The target is cytochrome c-555 from Chlorobiales.

Target sequence: YDAAAGKATYDASCAMCHKTGMMGAPKVGDKAAWAPHIAKGMNVMVANSIKGYKGTKGMMPAKGGNPKLTDAQVGNAVAYMVGQSK

Starting nanobody, numbered sequentially along the chain: QVQLVESGGGLVQAGGSLRLSCAASGYTSGINVFGWFRQAPGKEREGVAAMFLLIGLTLYADSVKGRFTISRDKGKNTVYLQMDSLKPEDTATYYCAANDSRADSGDKLQWGQGTQVTVSS

The predicted pose of the binder on its target:
């Protein structure tokens, strides 16, 4: 995955929830919030972001609600957010 | 740049209703999500509702689910928050936010200036 490329996708499609922690989304930079997700591994996190995910704290819609994103764009955005949240 | 202006706040008794408006202006064609947030004095800002325009999905915080409804005027760039069965704990400054996919700046999340909602018991 290309985390540097993922920043643009994050800013455009993911930041509403992941910058603010809206609806229980793990906030970028919050190591404690991200640790359980990082423990699942990159492939699991990316697959859940592509398909949509319903967790105990809230729901992430498929591709963050932007169906125009490619799977690679989603994966790169996840890599960006993980890199900021370790 | 997108500009967001909230209106419709005020003083209301518990059990009452208010309807907030968020008018978006400027380069609005790139907006793909609207959100309503609130912040009470001494508390962190929290999200209360979101609308994902491309897929027609709405999401709500558990604390407002069943009482608040986010909606949009088709053909206008105005988003509403209908607030029913208001409680004193809903007292806060309410902010509209939009994610603008066309902005060239590093921060594509845009905020309004806020409107005050006060719910008295």
């Amino acid at each position: 995955y290309d985390a540097a490329a993922g920043k643009a996708t994050y800013d455009a499609s993911c930041a509403m929830c992941h910058k603010t922690g809206m609806m229980g989304a793990p906030k970028v930079g919050d190591k404690a919030a991200w640790a359980p997700h990082i423990a699942k591994g990159m492939n699991v996190m990316v697959a859940n972001s592509i398909k949509g995910y319903k967790g105990t704290k809230g729901m992430m819609p498929a591709k963050g609600g932007n169906p125009k994103l490619t799977d690679a764009q989603v994966g790169n955005a996840v890599a960006y957010m993980v890199g900021q949240s370790k | 740049q997108v500009q967001l202006v909230e209106s419709g706040g005020g003083l209301v008794q518990a059990g009452g209703s208010l309807r907030l408006s968020c008018a978006a202006s400027g380069y609005t064609s790139g907006i793909n999500v609207f959100g309503w947030f609130r912040q009470a004095p001494g508390k962190e800002r929290e999200g209360v509702a979101a609308m994902f325009l491309l897929i027609g999905l709405t999401l709500y915080a558990d604390s407002v689910k069943g009482r608040f409804t986010i909606s949009r005027d088709k053909g206008k760039n105005t988003v509403y928050l209908q607030m029913d069965s208001l409680k004193p704990e809903d007292t806060a400054t309410y902010y509209c936010a939009a994610n603008d996919s066309r902005a060239d700046s590093g921060d594509k999340l845009q905020w309004g200036q806020g409107t005050q909602v006060t719910v008295s018991s």

All structures and binding changes are computed predictions, not laboratory measurements.

The first mutant carries the binder swaps Leu54Phe and Asp107Tyr. In the starting design, which serves as the baseline, Leu54 in CDR2 rests on target Asn66 and Pro67, and Asp107 in CDR3 forms a salt bridge with target Lys19. The pair is predicted to leave affinity about the same and is not kept. Phe54 adds target Lys68 to the earlier contacts, while Tyr107 finds no steady partner. The gain and loss may cancel, or both may matter little.

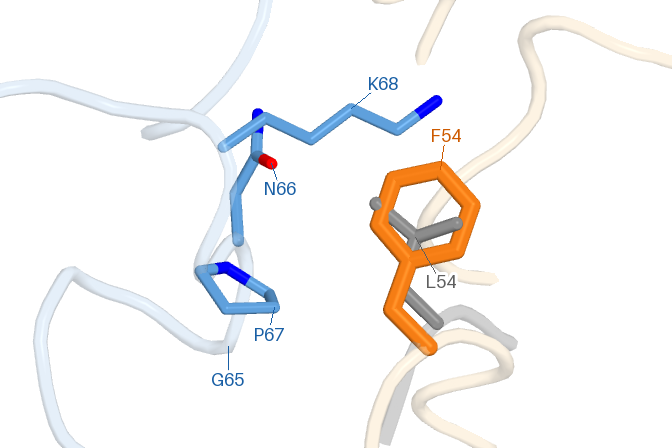
Leu54Phe beside target Asn66, Pro67 and Lys68, with the old side chain gray, the new one orange and target residues blue. Only one of the repeated predictions is pictured each time, with dashes for its possible hydrogen bonds; the text counts only contacts that most of the models share.

Phe34Tyr in CDR1 comes with Ala50Ile in CDR2. Phe34 grazes target Met16, and Ala50 sits against target Met22. The computed verdict is stabilizing for binding, and this mutant becomes the baseline. Tyr34 remains peripheral, whereas Ile50 reaches target Met16, Met22 and Met23. A larger aliphatic side chain plausibly fills space among these methionines, although neither swap is tested alone.

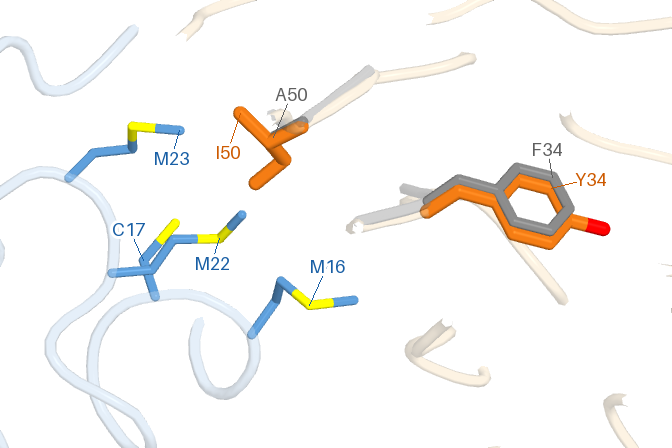
Ala50Ile and Phe34Tyr with target Met16, Met22 and Met23.

Leu59Glu in CDR2 and Asp100Ser in CDR3 alter marginal contacts: binder Leu59 brushes target Met23 and Met59, and Asp100 brushes target Ala12. The mutant is predicted to rank alongside the baseline, which stays in place. Glu59 settles against target Met59, Ser100 remains marginal, and binder Asn99 gains a hydrogen bond to the backbone of target Met16. These additions apparently bring little net benefit.

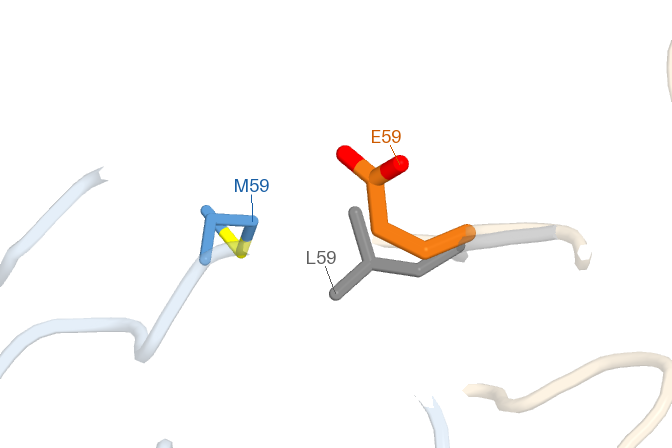
Binder swap Leu59Glu beside target Met59.

Asn99Ser and Ala103Gly both fall in CDR3. Asn99 hydrogen-bonds to the backbone of target Ala12 and lies against target Met16, while Ala103 skims target Ala8 and Ala12. With these swaps, modelled binding persists about unchanged, and neither is retained. Ser99 keeps the hydrogen bond but loses the methionine contact, and Gly103 has no steady partner. The packing of Asn99 therefore seems to contribute little.

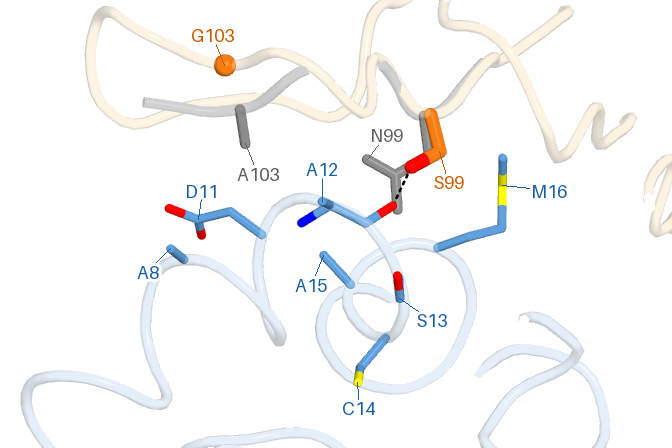
Asn99Ser and Ala103Gly near target Ala8, Ala12 and Met16.

In CDR2, Ile50His and Leu57Arg replace an isoleucine lying among target Met16, Met22 and Met23 and a leucine resting on target Pro61. The mutant is predicted to bind far less tightly and is discarded. It cannot be placed reliably on the target, so its contacts are unknown. Polar or charged groups probably suit these nonpolar surfaces poorly, but either swap could be responsible.

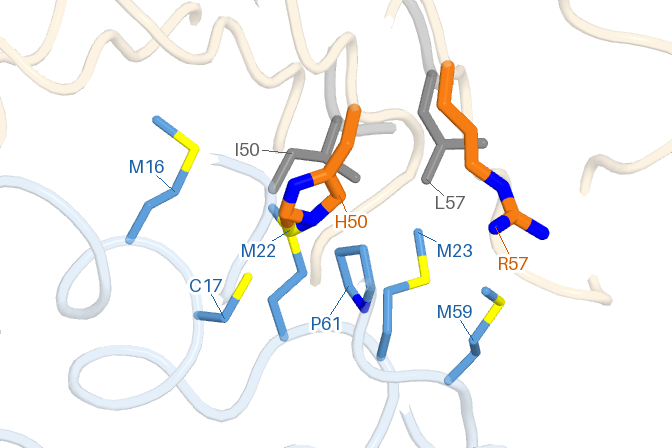
Ile50His and Leu57Arg with target Met16, Met22, Met23 and Pro61.

Leu59Gln and Asn99Leu change the leucine that brushes target Met23 and Met59 and the asparagine that contacts target Ala12 and Met16. Together they help predicted binding, and both enter the baseline. Gln59 lies against target Met59 and hydrogen-bonds to its backbone, while Leu99 covers target Ala12, Ser13 and Met16. Binder Phe52 loses contact with target Gly64. The gain may come from the new hydrogen bond, broader nonpolar coverage of the target helix, or both.

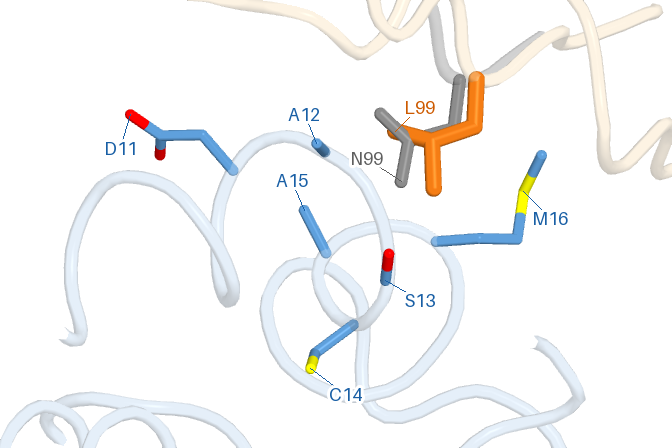
Asn99Leu against target Ala12, Ser13 and Met16.

The CDR3 swaps Ala98Phe and Leu109His lie near target Met16, which Ala98 scarcely reaches and Leu109 presses against. They severely compromise predicted affinity and are dropped. Phe98 remains marginal and His109 keeps its contact, while binder Ile50 gains packing with that methionine and binder Ala97 loses it. These modest shifts do not explain so large a loss; crowding by the phenyl ring or burial of the polar histidine may contribute.

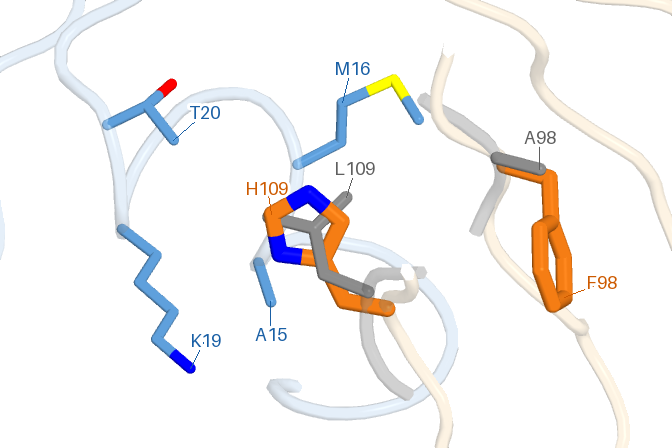
Leu109His and Ala98Phe near target Met16, Lys19 and Thr20.

Gln59Leu and Leu99Asp replace the glutamine bonded to the backbone of target Met59 and the leucine covering target Ala12, Ser13 and Met16. The modelled effect is destabilizing for binding, so the baseline stands. Both new residues touch the target only faintly, although binder Ile50, Phe52 and Leu54 pick up contacts. The lost hydrogen bond and packing are likely costs, and Asp99 also brings negative charge near target Asp11.

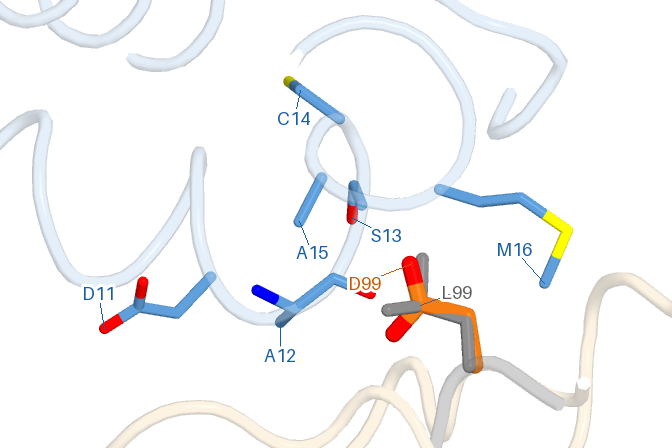
Leu99Asp beside target Asp11, Ala12, Ser13 and Met16.

Ile50Tyr is paired with Gly106Ser in CDR3. In this baseline Ile50 rests on target Met22, and Gly106 grazes target Asp11. The mutant is expected to rank far below the baseline and is set aside. Yet Tyr50 contacts target Cys17, Met22 and Met23 and hydrogen-bonds to the backbone of target Met59, while Ser106 skims target Lys7 and Asp11. The contacts do not account for the loss, though the rigid ring may be too bulky here.

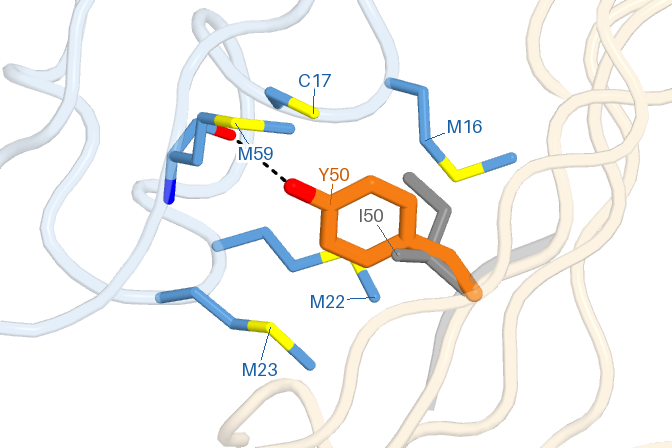
Ile50Tyr among target Cys17, Met22, Met23 and Met59.

Leu54Glu and Gly106Glu introduce acids where Leu54 meets target Asn66 and Pro67 and Gly106 grazes target Asp11. Predicted binding holds about steady, and the baseline is unchanged. Glu54 keeps the proline contact and forms a salt bridge with target Lys68, Glu106 stays marginal, and binder Asn32 gains a hydrogen bond to the backbone of target Ala12. The salt bridge may merely offset lost packing.

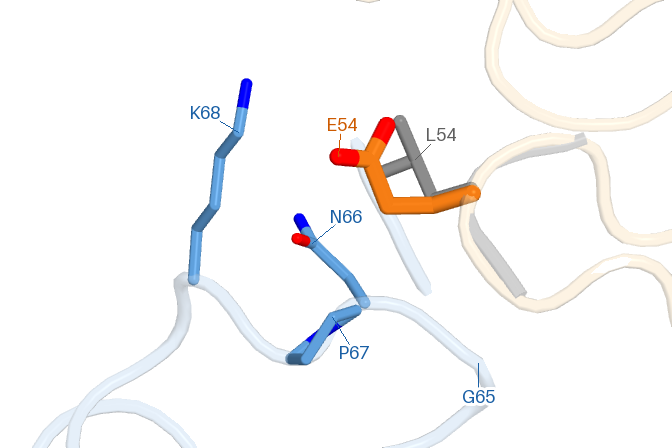
Leu54Glu beside target Asn66, Pro67 and Lys68.

Val33Ile in CDR1 accompanies Gly106Asp. Val33 lies against target Met16, and Gly106 just reaches target Asp11. In the model the mutant binds more tightly, and it becomes the baseline. Ile33 keeps the methionine contact and Asp106 forms a salt bridge with target Lys7, while binder Phe52 loses target Gly65. Snugger packing from the added carbon and the new charge pair could each contribute.

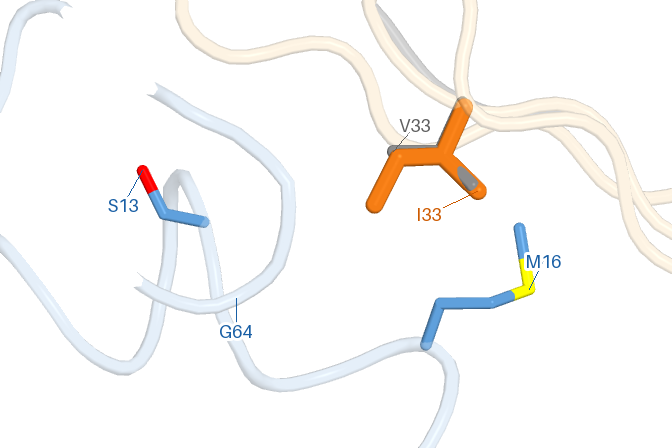
Val33Ile with target Ser13, Met16 and Gly64.

Ile33Thr and Ile50Ala shrink the side chains resting on target Met16 and Met22, respectively. The combination hurts computed binding and is not kept. Both residues retain their partners, but binder Gln59 shifts its packing from target Met59 to Met23, and binder Ile55 loses target Pro61. The smaller side chains probably fill the space around the methionines less completely.

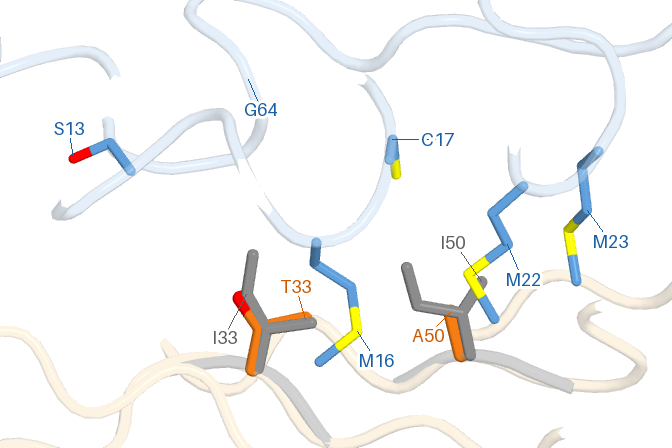
Ile50Ala and Ile33Thr near target Met16, Met22 and Met23.

Gln59Ile and Leu99Ile replace the hydrogen-bond partner of target Met59 and the leucine spanning target Ala12, Ser13 and Met16. The swaps sharply reduce predicted affinity and are discarded. Ile59 contacts target Met23 and lacks the hydrogen bond, and Ile99 no longer covers target Ser13. Elsewhere, binder Phe52 gains target Gly64 and Gly65, and binder Ile55 loses target Pro61. The missing bond may matter, as may branching closer to the backbone at position 99.

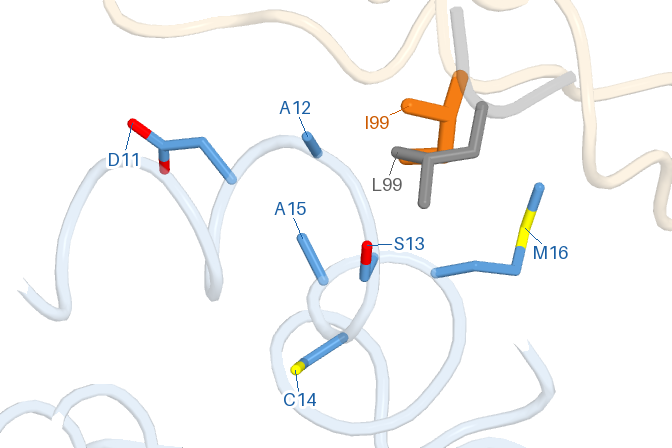
Leu99Ile against target Ala12, Ser13 and Met16.

Phe52Trp in CDR2 is combined with Leu99Gln. Phe52 sits on target Pro61, and Leu99 on target Ala12, Ser13 and Met16. The predicted verdict is destabilizing for binding, and the baseline remains. Trp52 adds target Gly65 and a hydrogen bond to the backbone of target Gly64. Gln99 preserves the packing and bonds to the target backbone at Ala12, Ala15 and Met16, but binder Asp106 loses its salt bridge. The added bonds may not repay that loss and the cost of stripping water from polar groups.

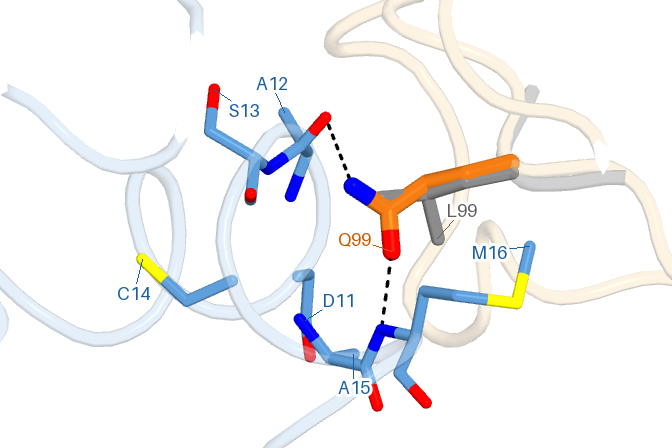
Leu99Gln beside target Ala12, Ala15 and Met16.

Ser101Ala and Arg102Leu are neighbors in CDR3, where Ser101 rests on target Ala12 and Arg102 has no lasting target contact. The mutant is predicted to rank above the baseline and replaces it. Ala101 only grazes target Ala12, and Leu102 also lacks a steady partner. The contacts do not explain the gain, which might reflect a change in loop shape or charge.

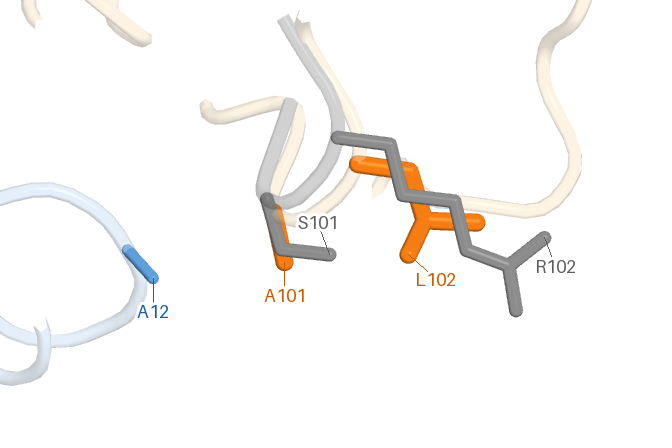
Ser101Ala and Arg102Leu with target Ala12.

Ile33Phe comes with Ile55Glu in CDR2. Ile33 contacts target Met16, and Ile55 lies across target Pro61, Gly65 and Pro67. With these swaps, binding is expected to weaken greatly, and neither is retained. Phe33 extends to target Ser13 and Gly65, while binder Phe37 and Ala97 lose target Met16, and Glu55 loses target Pro61. The ring may disturb packing around the methionine, and a carboxylate probably suits the proline surface poorly.

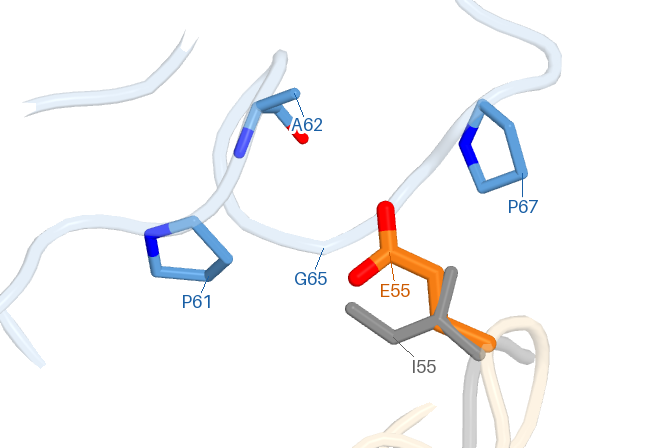
Ile55Glu beside target Pro61, Gly65 and Pro67.

Tyr34Asp and Ile50Thr alter a tyrosine that skims target Met16 and an isoleucine now touching target Met22 and Met23. The modelled mutant binds less tightly and is dropped. Asp34 remains peripheral, and Thr50 keeps only target Met22. Reduced nonpolar coverage is a plausible cause, though removing the aromatic ring at position 34 could also unsettle the binder itself.

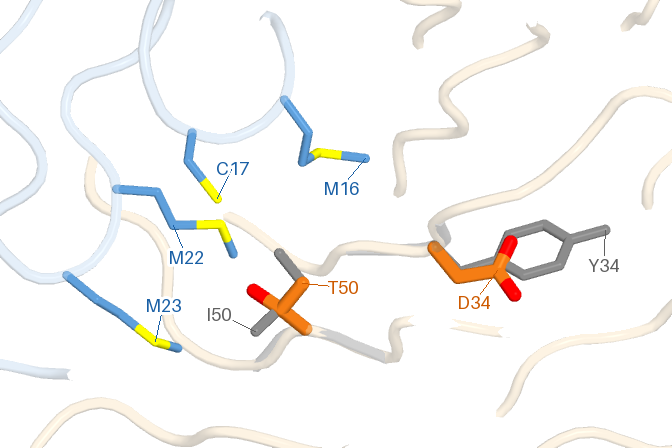
Ile50Thr and Tyr34Asp with target Met16, Met22 and Met23.

Ile33Leu and Asp107Tyr replace the isoleucine against target Met16 and the aspartate paired with target Lys19. The swaps hurt predicted binding and are not adopted. Leu33 still touches target Met16, but binder Ala97 and Leu99 lose it. Tyr107 has no steady contact, and the bridge from binder Asp106 to target Lys7 also disappears. Because Asp107Tyr is tolerated alongside Leu54Phe, side-chain shape at position 33 is a reasonable suspect, although the backgrounds differ.

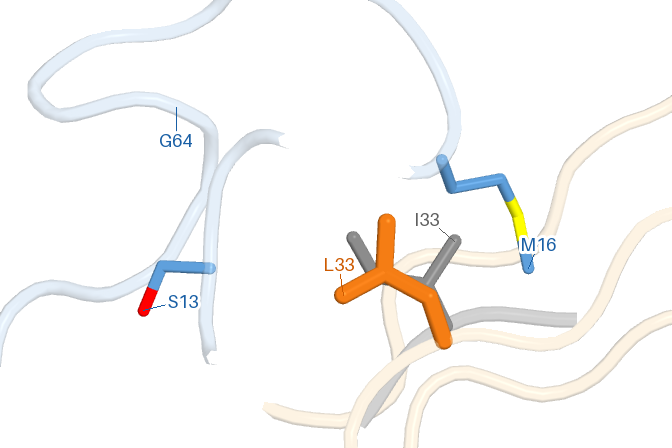
Ile33Leu with target Ser13, Met16 and Gly64.

The best design overall carries Val33Ile, Phe34Tyr, Ala50Ile, Leu59Gln, Asn99Leu, Ser101Ala, Arg102Leu and Gly106Asp. It is predicted to bind far better than the starting nanobody, with a confidently modelled interface.

Final sequence: QVQLVESGGGLVQAGGSLRLSCAASGYTSGINIYGWFRQAPGKEREGVAIMFLLIGLTQYADSVKGRFTISRDKGKNTVYLQMDSLKPEDTATYYCAALDALADSDDKLQWGQGTQVTVSS

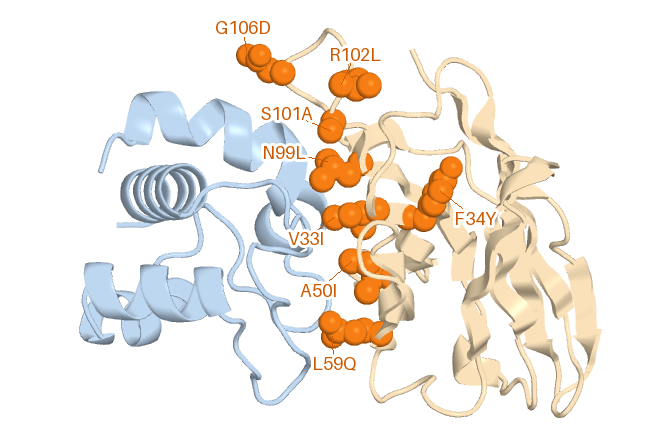
The final complex, with the target pale blue, the binder pale orange and side chains that differ from the start as orange spheres.

The predictions favor a binder that covers the target's methionines with closely fitting nonpolar side chains. Binder Ile33, Phe37, Ala97, Leu99 and Leu109 surround target Met16, binder Ile50 meets target Met22 and Met23, and framework Phe37 and Trp111 cover target Thr20. Shape appears to count, since the best combination has isoleucine at binder positions 33 and 50 but leucine at 99. A second nonpolar group, binder Phe52, Leu54, Ile55 and Leu57, covers target Pro61 and Pro67, with position 54 tolerating an aromatic or acidic residue. The favored polar contacts are binder Gln59 to the backbone of target Met59, and binder Asp106 and Asp107 to target Lys7 and Lys19, although Asp106 sits near the like-charged target Asp11.

Because the swaps come in pairs, preferences at single positions remain inferences. With that caveat, the predictions disfavor aromatic rings or small side chains at binder positions 33 and 50, polar replacements for Leu99, and aliphatic replacements for Gln59. Charge at 55 or 57, and phenylalanine at 98 together with histidine at 109, also accompany large predicted losses. Extra hydrogen bonds or salt bridges do not reliably improve modelled binding, and seem most useful when the nonpolar fit is preserved.